Sequence variants of a minibinder against a Niveibacterium acetyltransferase

The surface this binder covers, on a putative acetyltransferase from Niveibacterium, is built from several strands, the loops around them and parts of nearby helices. It mixes charged side chains, many of them acidic, with aromatic and aliphatic ones. The binder is a helical miniprotein of 71 residues. All structures here come from modelling, and every effect on binding is computed from them, not measured.

Target sequence: MNQATMPTAPQLELVAAGPDDVERIEALMQFYNYDLSETCEVRFSEAGSYAIRPKRDYLAQPGTSAYLMRVDGELAGFAIVDAECEHADSDFNLGYFFIARRFRGRGHGSAAVRQLFRLHRGNWEIYHLAANHAAGAFWQRVLAACAVDRLESSARTIHGEACVLFRFKV

Starting binder: MTRAEKFLETLVEYFRKKGDKEEEKYYEELLEKAKTMTDDEQQKLQNESYEEAKRKHPGISQVLRSIRKAA

At the start, the binder's first helix lies against the target loop around Glu86, its third helix meets target His87 and Arg156 to Gly160, and its tail reaches target Tyr32 and Phe97. Each variant is built on the best design so far, the incumbent, and compared with it.

1. N47M is predicted to bind far worse than the starting design. Binder Asn47, in the third helix, rests against target Thr157 and hydrogen bonds to its backbone. Methionine has no amide to make that bond, which may explain the drop, although the variant cannot be placed reliably on the target.

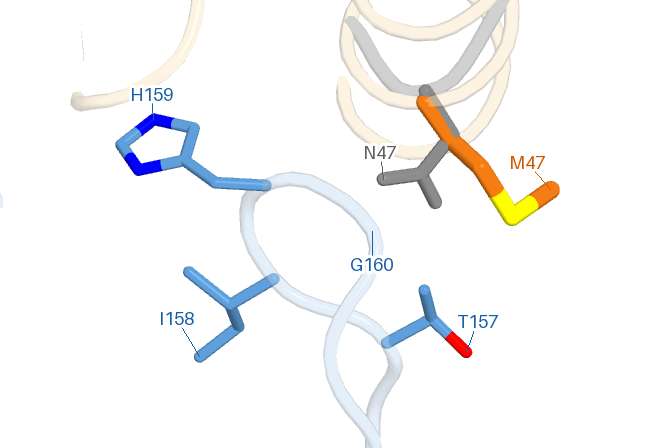
N47M laid onto the earlier pose near target Thr157 and His159, with the old side chain gray, the new one orange and target residues blue. Only one of the repeated predictions is pictured each time, with dashes for its possible hydrogen bonds; the discussion ignores those that don't recur across predictions.

2. With R3V, computed binding goes down sharply. Binder Arg3, in the first helix, forms a salt bridge with target Glu86, hydrogen bonds to Asn93 and the Glu84 backbone, and touches Tyr127 and His159. The variant's pose is uncertain, but a short, neutral valine probably lacks both the reach and the charge for this acidic site.

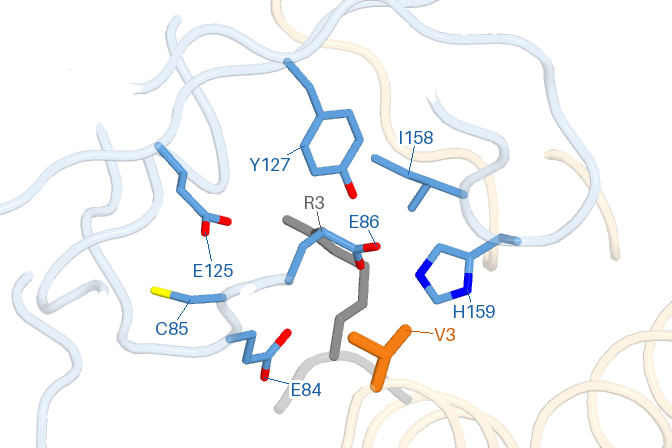
R3V beside target Glu84, Cys85, Glu86 and Tyr127.

3. K6A + L64Y + A71K scores below the incumbent. Binder Lys6 originally hydrogen bonds to target Gln61, binder Ala71 sits against target Phe97, and binder Leu64 has no lasting target contact. Losing the bond or putting a charge beside the ring could each be costly, but there is no dependable pose and the effects cannot be separated.

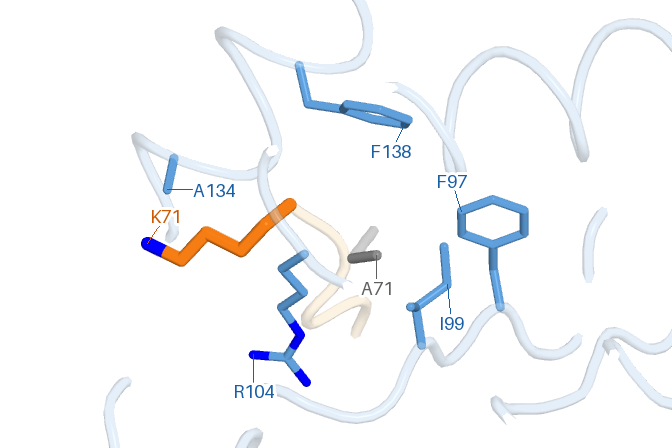
A71K laid onto the earlier pose, near target Phe97, Ile99 and Phe138.

4. Y50S is predicted to bind worse. Binder Tyr50, in the third helix, covers target His159 and Gly160 and hydrogen bonds to the His159 backbone. Serine is presumably too small to cover this loop, though the model leaves its placement unresolved.

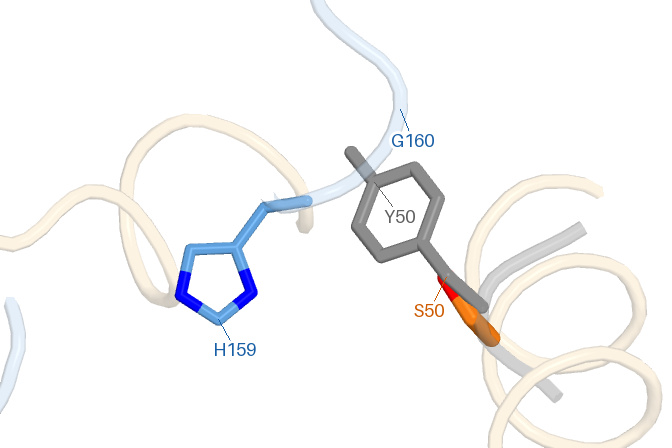
Y50S beside target His159 and Gly160.

5. Y50L scores about level with the incumbent, so tyrosine stays. Leucine gives up the hydrogen bond but still leans on target His159. The binder shifts, its Thr10 meeting target Arg53 while its Arg3 loses some contacts. Set beside serine, this suggests that nonpolar bulk at position 50 matters more than a hydroxyl.

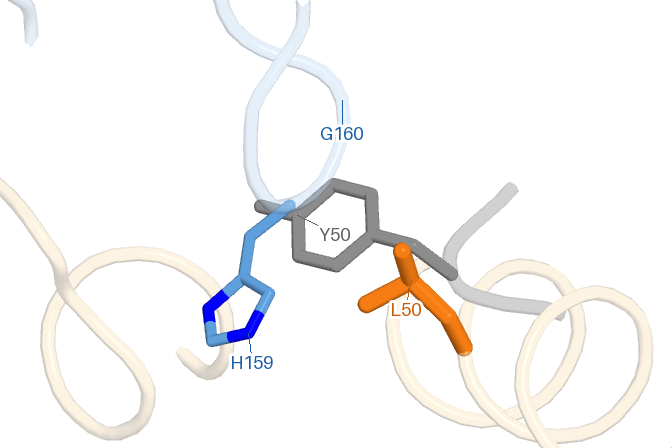
Y50L beside target His159 and Gly160.

6. S61D is predicted to bind far better and becomes the incumbent. Neither residue at this fourth-helix position holds a steady target contact, so direct contacts do not explain the gain. Elsewhere, binder Gln46 gains a hydrogen bond to target His159, and binder Ile67 settles against target Arg53. Aspartate may act indirectly, by influencing how the helix sits.

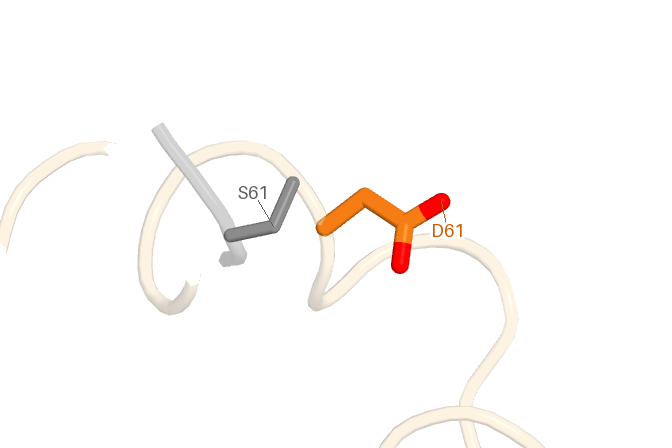
S61D, with no target residue near enough to draw.

7. Computed binding goes down steeply with M1L + N47D + R65K. In the incumbent, binder Met1 only grazes the target, binder Asn47 bonds to the target's Thr157 backbone, and binder Arg65 forms a salt bridge with target Glu41. Either polar contact might suffer, but the variant has no trustworthy pose and no single substitution can be blamed.

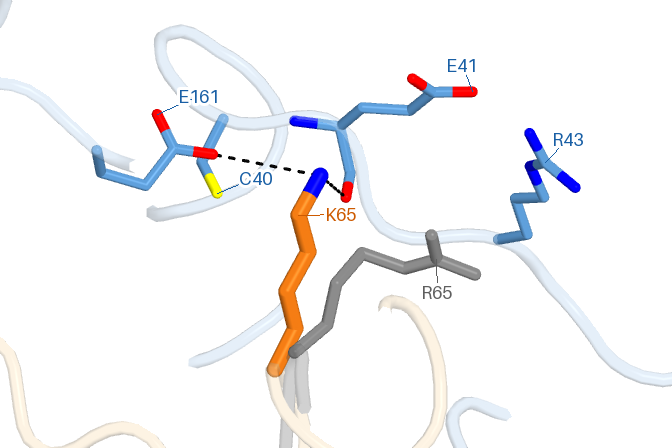
R65K near target Glu41, Arg43 and Glu161.

8. N47D alone scores below the incumbent. Aspartate loses the backbone hydrogen bond and only brushes target Thr157, while binder Gln46 loses its bond to target His159. Aspartate is nearly the same shape as asparagine but is charged and cannot donate a hydrogen bond. Together with methionine, it points to the amide as the useful feature.

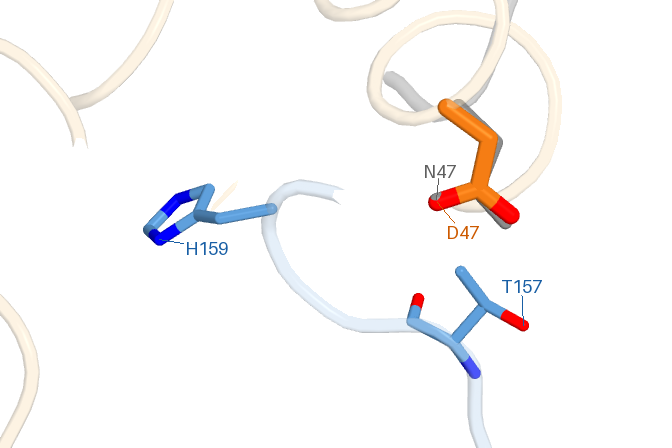
N47D beside target Thr157 and His159.

9. K6R + Y50N + R68M is predicted to bind far worse. Beforehand, binder Lys6 bonds to target Gln61, binder Tyr50 covers target His159, and binder Arg68 pairs with target Glu161. Reduced bulk at 50 and lost charge at 68 are plausible causes, but the substitutions come together and the new geometry is uncertain.

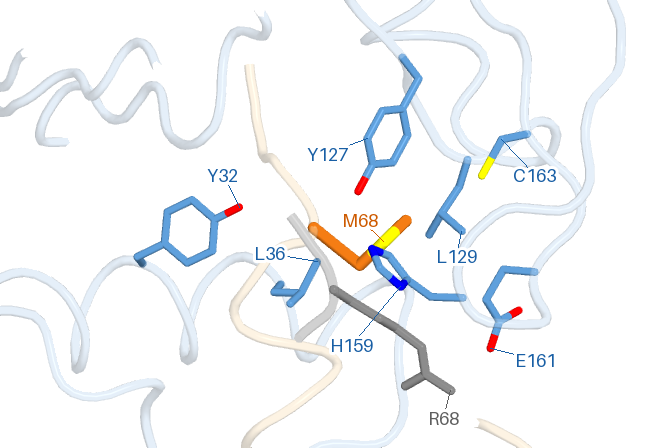
R68M among target Tyr127, Leu129, His159 and Glu161.

10. With I67L, computed binding goes up, and the substitution is carried forward. Isoleucine, at the end of the fourth helix, touches target Arg53 and His159. Leucine keeps the His159 contact and adds a hydrogen bond to it from the binder backbone, while binder Lys69 gains contacts with target Leu94 and Tyr127. Moving the side-chain branch away from the backbone may let the tail settle better.

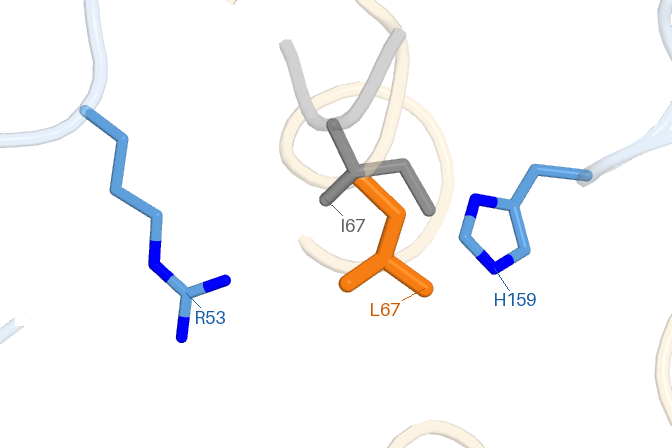
I67L near target Arg53 and His159.

11. T2Q leaves computed binding about the same and is not kept. Like threonine, glutamine near the binder's N-terminus rests on target Ala88, and it adds a hydrogen bond to the target's Glu86 backbone. An extra bond need not help, perhaps because polar groups must give up water to form it.

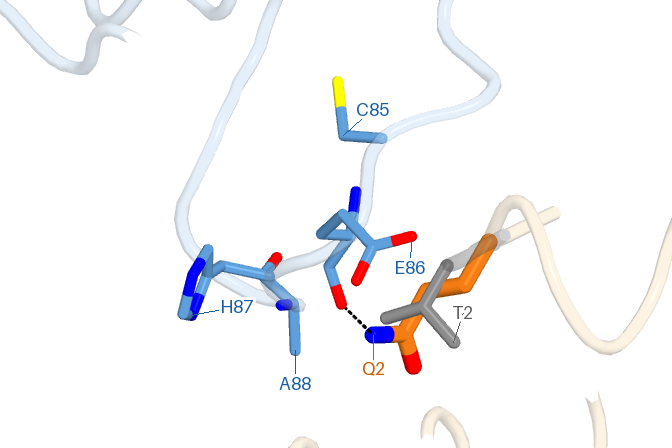
T2Q beside target Glu86, His87 and Ala88.

12. M1E + T2S + D39N scores far below the incumbent. All three original residues face one target loop: binder Met1 skims Ala83, binder Thr2 touches Ala88, and binder Asp39 hydrogen bonds to His87 and the Ala88 backbone. The fit to this loop may be disturbed, but without a reliable pose the cause stays open.

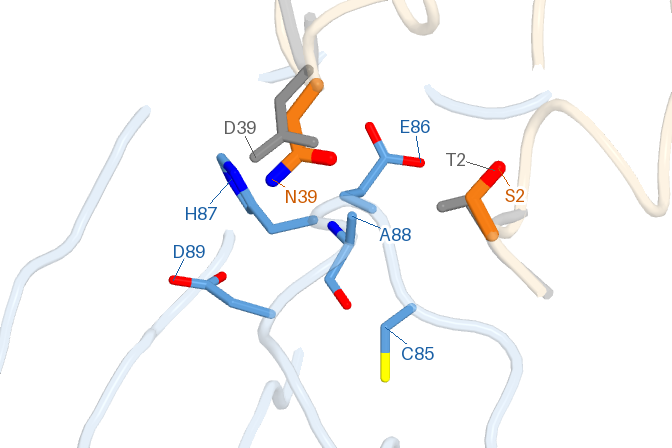
D39N and T2S laid onto the earlier pose, beside target Cys85 to Asp89.

13. R68N is predicted to bind worse. Arginine in the binder's tail forms a salt bridge with target Glu161, which the shorter, neutral asparagine scarcely reaches. The pose shifts, and binder Lys69 loses its contacts with target Leu94 and Tyr127. The salt bridge may therefore also help position the tail.

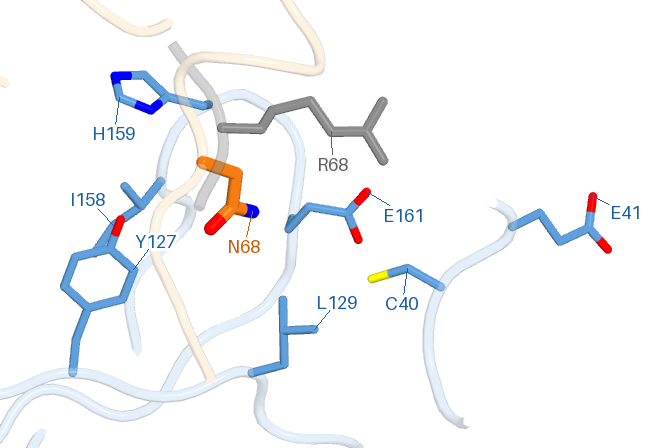
R68N near target Tyr127, His159 and Glu161.

14. Q42R + R65Q + A70Y scores above the incumbent and replaces it. Binder position 42 goes from no steady contact to a faint one with target Ala88. Binder Gln65 trades arginine's marginal touch on target Glu41 for contact with Val42 and a hydrogen bond to the Arg43 backbone. Binder Ala70 offers only a backbone bond to target Asn33, whereas Tyr70 bonds through its backbone to target Tyr32 and nestles against Leu36, Tyr127, Leu129 and Cys163. Filling this largely nonpolar patch is an attractive explanation, but the pose also shifts and no variant isolates the tyrosine.

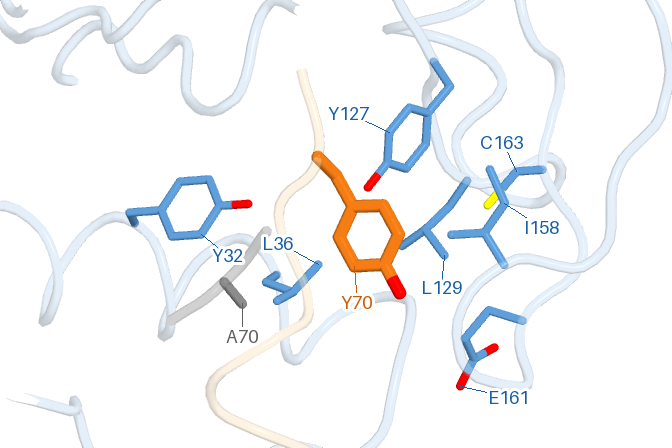
A70Y, with the old binder laid onto the new pose, among target Tyr32, Leu36, Tyr127 and Leu129.

15. D20N makes essentially no difference to predicted binding, and the incumbent stands. Neither residue at this binder loop position engages the target steadily, which fits the small consequence of removing the charge.

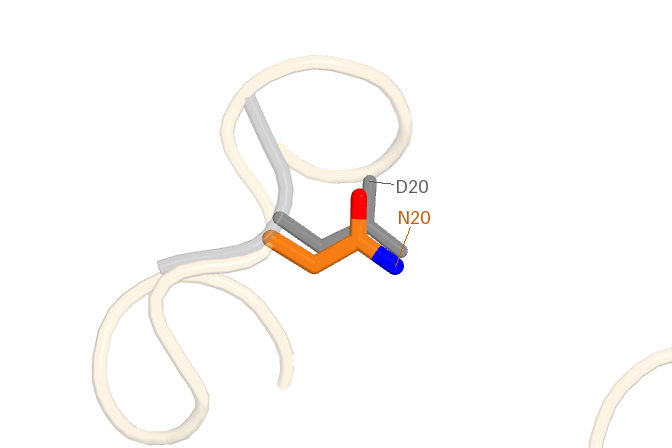
D20N, with no target residue close enough to show.

16. Q65K scores about the same as the incumbent, so glutamine remains. Lysine exchanges the contacts with target Val42 and Arg43 for a salt bridge with target Glu41. This loop seems to accept either kind of polar partner.

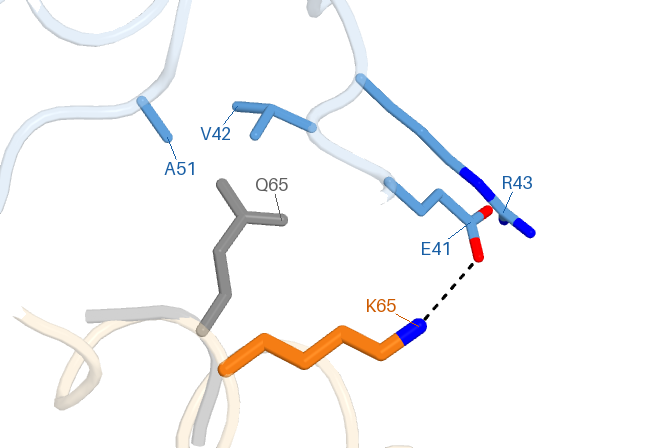
Q65K beside target Glu41, Val42 and Arg43.

The best design overall carries Q42R + S61D + R65Q + I67L + A70Y and is predicted to bind far better than the start, with a confidently modelled interface.

Final binder: MTRAEKFLETLVEYFRKKGDKEEEKYYEELLEKAKTMTDDERQKLQNESYEEAKRKHPGIDQVLQSLRKYA

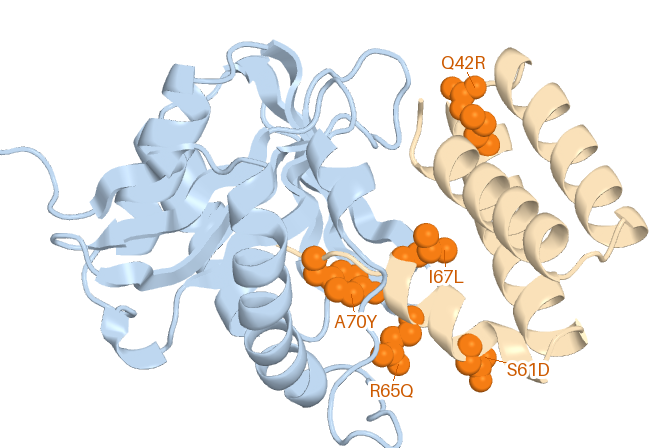
The final complex, with the target pale blue, the binder pale orange and side chains that differ from the start as orange spheres.

For this target, the predictions favor a binder that holds two loops with its helices. At the target's Glu86 loop, they favor a long, positive arginine at binder position 3, with binder Thr2 and Asp39 alongside. Around target Thr157 to Gly160, they favor the asparagine amide at binder position 47 and a bulky tyrosine or leucine at 50.

Toward the binder's C-terminus, they favor aspartate at 61, which pairs with target Arg43 in the final model, leucine over isoleucine at 67, and arginine at 68 to reach target Glu161. Binder Lys69 ends up paired with target Asp82 and Glu84, though it is never varied. Tyrosine at 70 suits the patch around target Leu36 and Leu129, with support only from a combined variant. Binder positions 2, 20 and 65 tolerate the polar substitutions tried singly. The changes to avoid, by these predictions, are trading binder Arg3 or Arg68 for a short neutral residue, removing the amide at 47, and shrinking position 50 to a small polar side chain.